# Substitutions in a minibinder against 2-C-methyl-D-erythritol 4-phosphate cytidylyltransferase

The target is 2-C-methyl-D-erythritol 4-phosphate cytidylyltransferase from *Rubrobacter xylanophilus*.

Target sequence: MSGAVALVLAGGSGTRMGRPKQFIELLGRPALYHTLRAFQEAREVERIYAVGEEERIRDLASGCGIDKLCGCARPGESRALSARNGLLLCGEEDGVICLIHDGSRCLVTPQLIGRVVRAVEEGADGAIPAVPVPDTIKVADGERVLKTLDRSSLRAAQTPQAFRLGLLRRVFSAPEEVLREATDDASLVERAGGEVRLVPGERTNIKLTSPEDLVLAEAILAARERRGSRL

Starting binder: GLTYRENFVGLFKIFVRNLQNGDFDVDPREVAREQLRANNYDGSPEDVQDFVDRAADHFELLSDVLREAQ

The predicted pose of the binder on its target:
């Protein structure tokens, strides 16, 4: 039995469109609601903690069937500091699996969540979803190409990223300057010598970073609702 | 004319309609160019190319999802 906890990072978002992207509505619900719903529906997840504006997050979850949401921490100055704030709120034992997820990845599925949890259950120190890199990647210095990377050995990392709480607590005790340099949670585990396993990600598990992504996300959510109705 | 975003929304309505009607043979780049042309989009050639490339990428993801539903 998994009994995992989820830590959903929903803070520090920009206001390019006059409001944080995770609160922009898709199919009549905030993007963050769709994120939380995926963790609510995941059988492996027992509790959800969020990092962000507590009143707004509780309001969007209220009366919408997101009853696993049990706490909300304030955002930090960086993604990693926000994750640390959320980890401090998690009261579960060190052996419990914790998934850290970007709240703006609102197309995450319960199936992907389960896949990541199972990899840690099977013995990995951590597990992250990743997809192949479709484009050729160049290492550049300004406008100069320095070299071309072997694309077959590259993967684009996604969230949720899963680890045992004890490992996360140890890793996130690093000095703040180390935490600020981290671009994802797995990199901190790797720095500490932990083994992070890749699992298949999902091409639809995009991070909402531009207005164009919102159009795509809404269309995908609509298609899933129609398929779900027939299932 | 319509802005970049307004054109993108309009384009995706066309994509969804075509895919729901079973038309997966659509060339998303050509449809994207026609969307911009039909709505007198006045962005730079670079903005047009970016629009077309992003449209094609998003169409592939949407098409994969909808094809599974067939």
């Amino acid at each position: 039995m998994s009994g995992a906890v989820a830590l959903v990072l929903a803070g520090g978002s920009g206001t390019r469109m006059g409001r944080p992207k995770q609160f922009i509505e898709l199919l009549g619900r905030p993007a963050l609601y769709h994120t939380l719903r995926a963790f609510q529906e995941a059988r492996e997840v027992e509790r959800i903690y969020a990092v962000g504006e507590e009143e707004r997050i509780r309001d969007l979850a209220s009366g919408c069937g997101i009853d696993k949401l049990c706490g909300c921490a304030r955002p930090g100055e960086s993604r990693a500091l926000s994750a640390r704030n959320g980890l401090l709120l998690c009261g579960e034992e060190d052996g419990v699996i914790c998934l850290i997820h970007d709240g703006s990845r609102c197309l995450v599925t319960p199936q992907l969540i389960g896949r990541v949890v199972r990899a840690v259950e099977e013995g990995a120190d951590g597990a992250i979803p990743a997809v192949p890199v479709p484009d050729t990647i160049k290492v550049a210095d300004g406008e100069r190409v320095l070299k071309t990377l072997d694309r077959s050995s590259l993967r684009a990392a996604q969230t949720p990223q899963a680890f045992r709480l004890g490992l996360l607590r140890r890793v996130f005790s690093a000095p703040e300057e180390v935490l600020r340099e981290a671009t994802d949670d797995a990199s901190l585990v790797e720095r500490a010598g932990g083994e992070v396993r890749l699992v298949p990600g999902e091409r639809t598990n995009i991070k909402l970073t531009s207005p164009e992504d919102l159009v795509l996300a809404e269309a995908i959510l609509a298609a899933r609702e129609r398929r779900g109705s027939r299932l | 004319g319509l802005t970049y975003r307004e054109n993108f929304v309009g384009l995706f309505k066309i994509f969804v309609r075509n895919l729901q009607n079973g038309d997966f043979d659509v060339d998303p780049r050509e449809v994207a160019r026609e969307q911009l042309r039909a709505n007198n989009y006045d962005g730079s050639p670079e903005d047009v190319q970016d629009f077309v490339d992003r449209a094609a990428d998003h169409f592939e993801l949407l098409s994969d999802v909808l094809r599974e539903a067939q």

Nothing here is measured in a laboratory: all structures and effects on binding are computed predictions.

## Step 1: p.Arg5Gln

The starting binder has no reliable placement on the target, so what happens when Arg5, in its first helix, becomes glutamine?

The substitution is predicted to strengthen binding, and this variant becomes the current lead. Gln5 rests against the target's Pro211, where a shorter, neutral side chain may fit more easily.

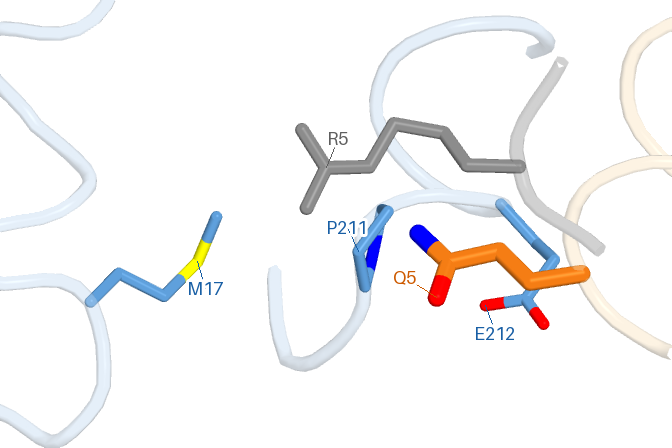
The p.Arg5Gln site, with the old side chain gray, the new one orange, and target Met17, Pro211 and Glu212 blue. Throughout, dashed lines are the polar contacts of just the one model drawn; the discussion ignores those that don't recur across predictions.

## Step 2: p.Tyr4His + p.Phe12Lys

In the binder's first helix, Tyr4 grazes target Glu212, while Phe12 lies against target Val215 and Leu216. How do histidine and lysine fare in their places?

Together they are predicted to weaken binding, and both are dropped. The binder loses its defined placement. Putting a charge against two hydrophobic residues is a plausible cost, though neither substitution is tested alone.

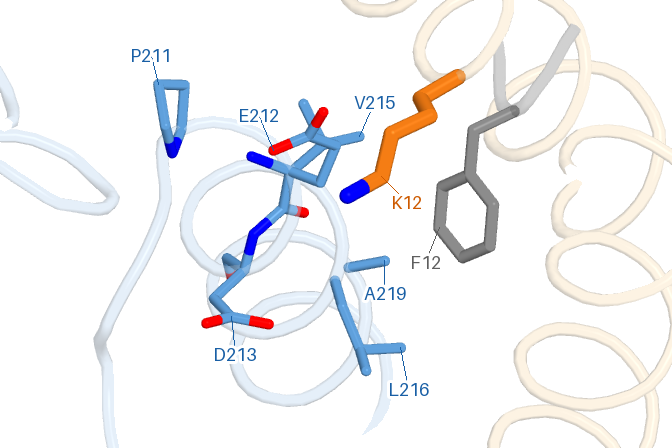
The p.Phe12Lys site, with target residues including Glu212, Val215 and Leu216.

## Step 3: p.Gln5Phe + p.Val65Trp

Binder Gln5 meets target Pro211. Val65, in the binder's third helix, touches target Ile220 and makes a backbone hydrogen bond to Arg227. What do aromatic rings do at both positions?

Predicted binding weakens, so the current lead stays. No dependable complex emerges, and either ring could be too bulky.

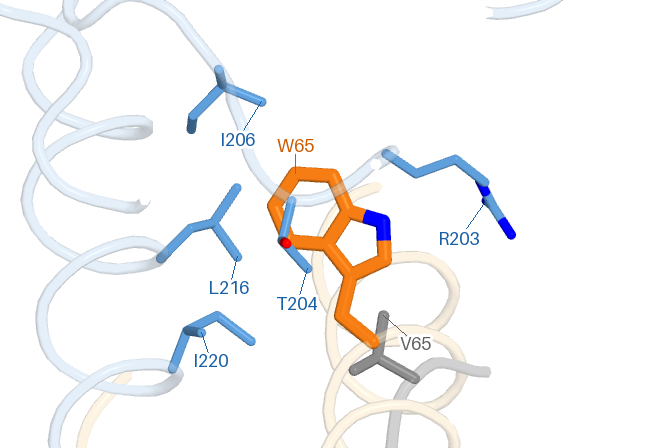
The p.Val65Trp site, old binder overlaid on the new pose, with target residues including Leu216 and Ile220.

## Step 4: p.Val65Trp

What if only the binder's Val65, beside target Ile220, becomes tryptophan?

This alone is predicted to weaken binding and is set aside. Placement is again uncertain, suggesting that a space suited to valine cannot hold an indole ring.

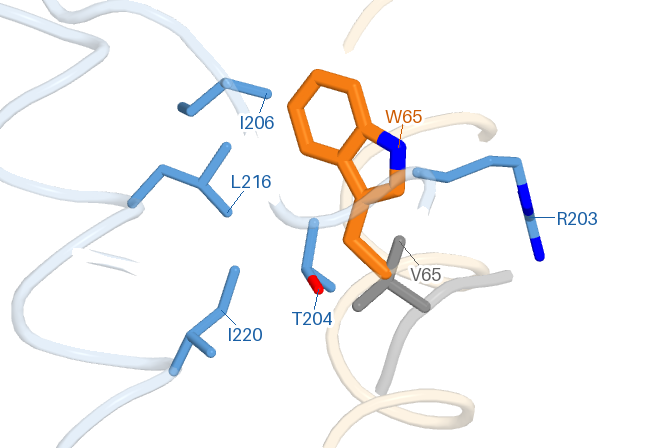
The lone p.Val65Trp substitution, old binder overlaid on the new pose, with target residues including Ile206 and Ile220.

## Step 5: p.Glu68Ala

Glu68, late in the binder's third helix, brushes target Arg227 and Arg230. Does its charge matter?

Modelled binding hardly changes, and the current lead keeps glutamate. Ala68 still skims Arg227 but no longer Arg230, so these glancing contacts probably contribute little.

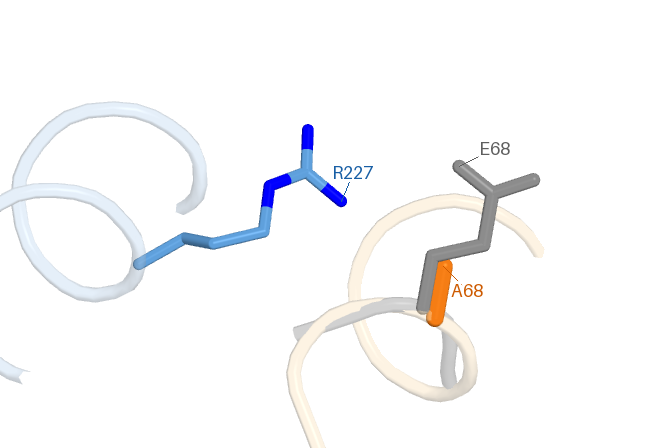
The p.Glu68Ala site with target Arg227.

## Step 6: p.Gln5Phe

How does phenylalanine fare by itself in place of binder Gln5, against target Pro211?

Weaker binding is predicted, and glutamine stays. The variant has no trustworthy placement. Aromatic rings often stack well on proline, but this site may lack the room.

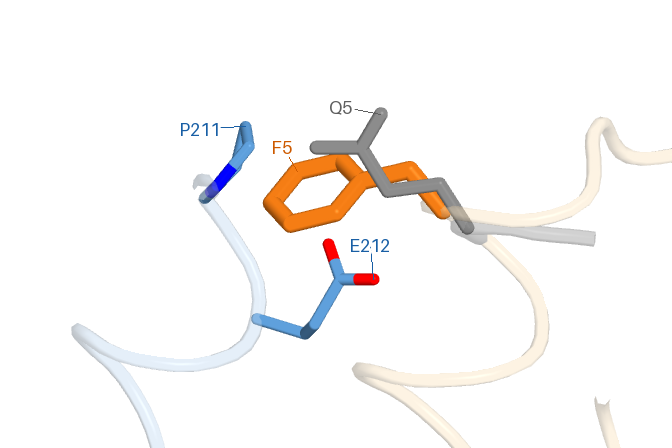
The p.Gln5Phe site with target Pro211 and Glu212.

## Step 7: p.Gln5Ile

And what if isoleucine replaces the same Gln5 beside target Pro211?

Predicted binding is about level, and the substitution is not kept. Size may matter more than polarity here, although the complex is too uncertain for contacts to support that reading.

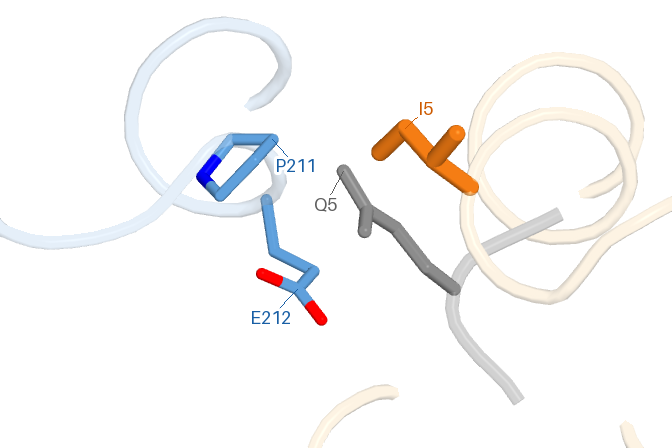
The p.Gln5Ile site with target Pro211 and Glu212.

## Step 8: p.Glu60Gln + p.Gln70Glu

Glu60, in the binder's third helix, forms a salt bridge with target Arg203, and the binder's terminal Gln70 just reaches target Arg230. What comes of exchanging acid and amide?

The exchange leaves predicted binding much the same and is not adopted. Gln60 only grazes Arg203, whose salt bridge with binder Asp64 also gives way to one with Asp57. Glu70 pairs with Arg230, so gains and losses may cancel.

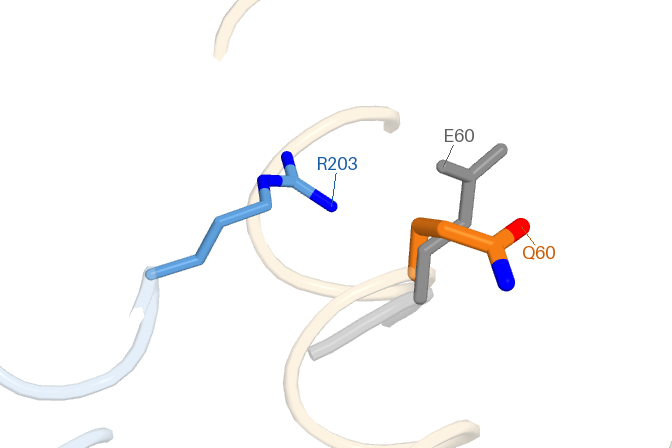
The p.Glu60Gln site with target Arg203.

## Step 9: p.Val9Met

Val9, in the binder's first helix, lightly touches target Val215. What does the longer methionine do there?

It is predicted to weaken binding, so valine remains. With no settled placement, contacts cannot explain the loss, but the position may need a compact side chain.

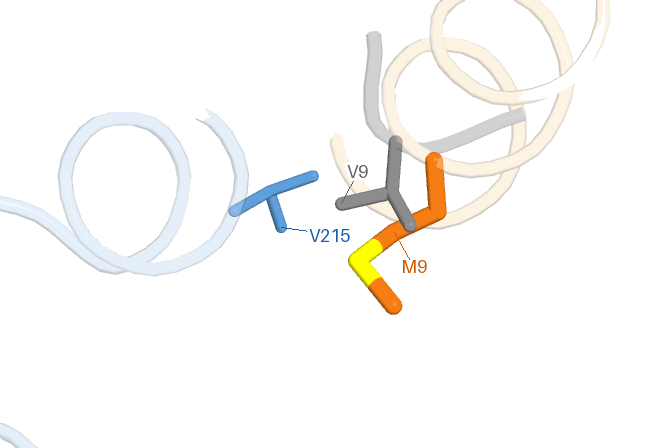
The p.Val9Met site with target Val215.

## Step 10: p.Gln5Asn + p.Leu62Met

Binder Gln5 sits on target Pro211, and Leu62, in the binder's third helix, on target Ala219. What follows from a shorter amide and a more flexible hydrophobic chain?

Little difference in binding is predicted, and the current lead stands. Both substitutions preserve chemical character, which may explain the tolerance, though the binder's placement becomes doubtful.

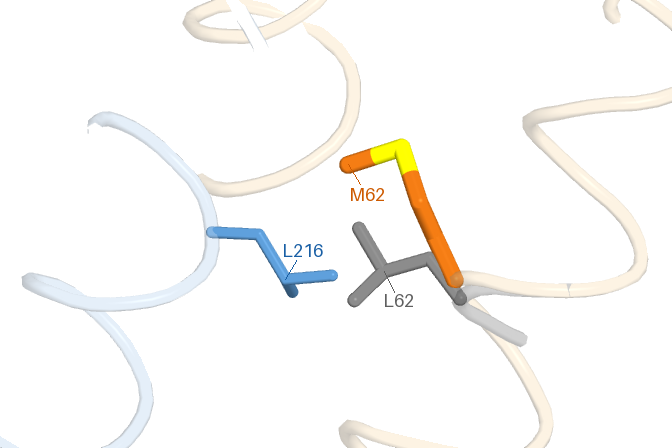
The p.Leu62Met site, old binder overlaid on the new pose, with target Leu216.

## Step 11: p.Leu62Tyr + p.Glu68Asp

Binder Leu62 contacts target Ala219, while binder Glu68 skims target Arg227 and Arg230. How do tyrosine and aspartate compare?

They come out roughly even in predicted binding, and neither is retained. The complex is poorly defined, leaving it unclear how the larger ring is accommodated.

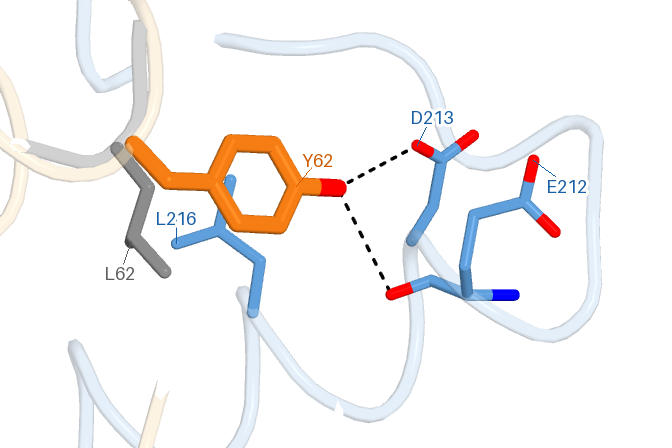
The p.Leu62Tyr site, old binder overlaid on the new pose, with target Glu212, Asp213 and Leu216.

## Step 12: p.Val31Ala + p.Asp57Arg

Val31, in the binder's second helix, has no lasting target contact, and Asp57, in its third, brushes target Arg203. What happens when one is trimmed and the other's charge reversed?

The pair is predicted to strengthen binding slightly and enters the current lead. Ala31 likewise lacks a steady contact, while Arg57 just reaches target Asp135. Attraction to that acidic loop residue may help, but the two effects are not separated.

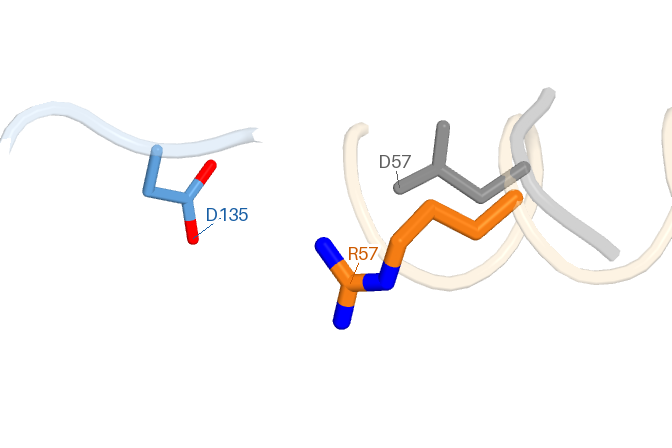
The p.Asp57Arg site with target Asp135.

## Step 13: p.His58Lys

His58, in the binder's third helix, leans on target Leu216. What does lysine change?

Computed binding holds about steady, so histidine stays. Lys58 lies along target Glu212 and forms salt bridges with it and Asp213. The binder's first helix gains contacts at target Pro211 and Glu212 but loses those at Val215. Lost hydrophobic packing, and the cost of stripping water from charges, may offset the new bridges.

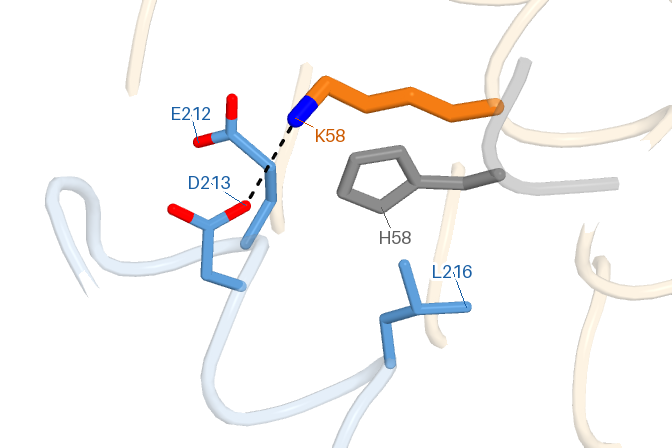
The p.His58Lys site with target Glu212, Asp213 and Leu216.

## Step 14: p.Gln20Arg + p.His58Lys

Gln20, in the binder's first helix, grazes target Arg226, and binder His58 still meets target Leu216. What if both become positively charged?

Binding is again predicted to be essentially unchanged, and neither is carried forward. Lys58 makes the same salt bridges, while Arg20 sits near the like charge of Arg226. Any repulsion there appears small or compensated.

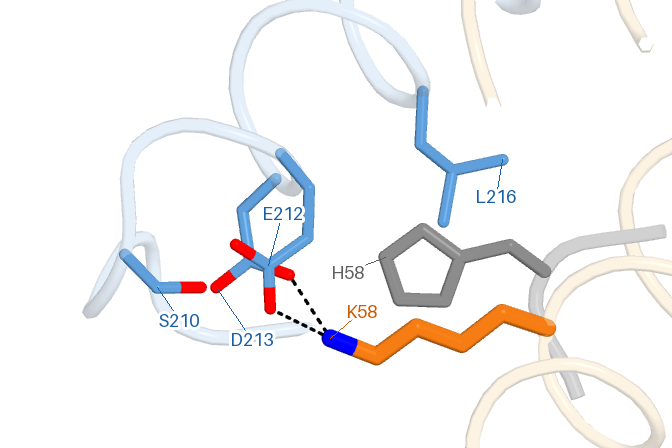
The p.His58Lys site with target Ser210, Glu212, Asp213 and Leu216.

## Step 15: p.Phe8Met + p.Phe12Leu

In the binder's first helix, Phe8 presses on target Glu212, and Phe12 on target Val215 and Leu216. What results when methionine and leucine replace these rings?

This pair is predicted to strengthen binding greatly, and both join the current lead. Met8 keeps the Glu212 contact, and Leu12 spans Glu212, Val215 and Leu216. Binder Val9 shifts from target Val215 to Pro211 and Glu212, and binder Lys13 now meets Val215. The binder's Tyr4 and Leu62 release target Glu212 and Ala219, respectively.

Slimmer hydrophobic side chains probably let the helix seat more snugly, though neither substitution can take the credit alone.

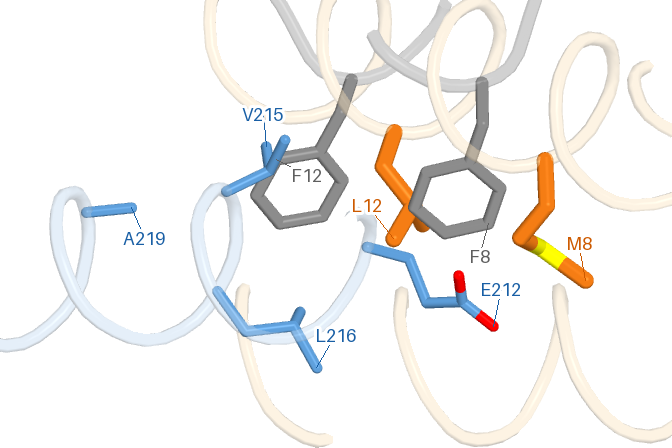
The p.Phe8Met + p.Phe12Leu sites with target Glu212, Val215, Leu216 and Ala219.

## Step 16: p.Val16Leu

Further along that binder helix, Val16 rests on target Ala219. Does leucine's extra carbon make a difference?

Almost none is predicted for binding, and valine is retained. Leu16 keeps the contact, but binder Leu12 loses target Val215 and binder Asp50 approaches the like-charged target Asp135. These shifts may cancel any benefit.

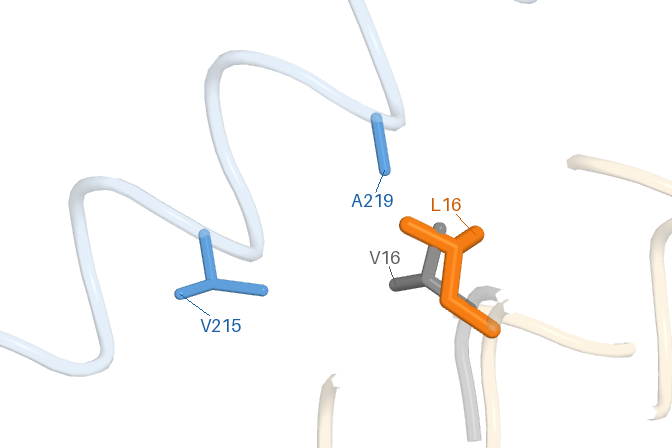
The p.Val16Leu site with target Val215 and Ala219.

## What does this target want from a binder?

The best design overall carries p.Arg5Gln + p.Phe8Met + p.Phe12Leu + p.Val31Ala + p.Asp57Arg. It has a confidently modelled interface and is predicted to bind far more strongly than the start.

Its sequence: GLTYQENMVGLLKIFVRNLQNGDFDVDPREAAREQLRANNYDGSPEDVQDFVDRAARHFELLSDVLREAQ

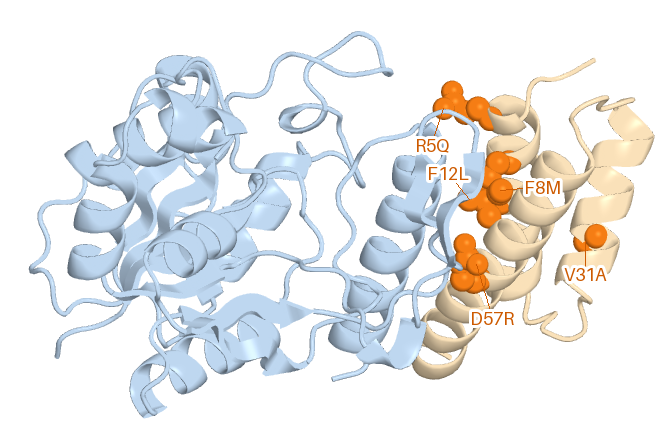
The whole final complex, with the target pale blue, the binder pale orange, and side chains that differ from the start as orange spheres.

The predictions favor moderately sized side chains along the target helix that runs from Pro211 through Val215, Leu216 and Ile220 to Ala223. The binder's first helix supplies neutral Gln5, compact Val9 and Val16, and hydrophobic but nonaromatic Met8 and Leu12. Its third helix sets His58 and Leu62 on target Leu216, Val65 on Ile220, and Leu66 and Ala69 on Ala223.

Complementary charges border this core: binder Arg57, Asp64 and Glu68 pair with target Asp135, Arg203 and Arg227, respectively. Adding or rearranging salt bridges, however, brings little predicted gain.

The predictions argue against arginine or phenylalanine at binder position 5, methionine at 9, tryptophan at 65 and, less certainly, lysine at 12. Above all, they favor a close hydrophobic fit over extra bulk or charge.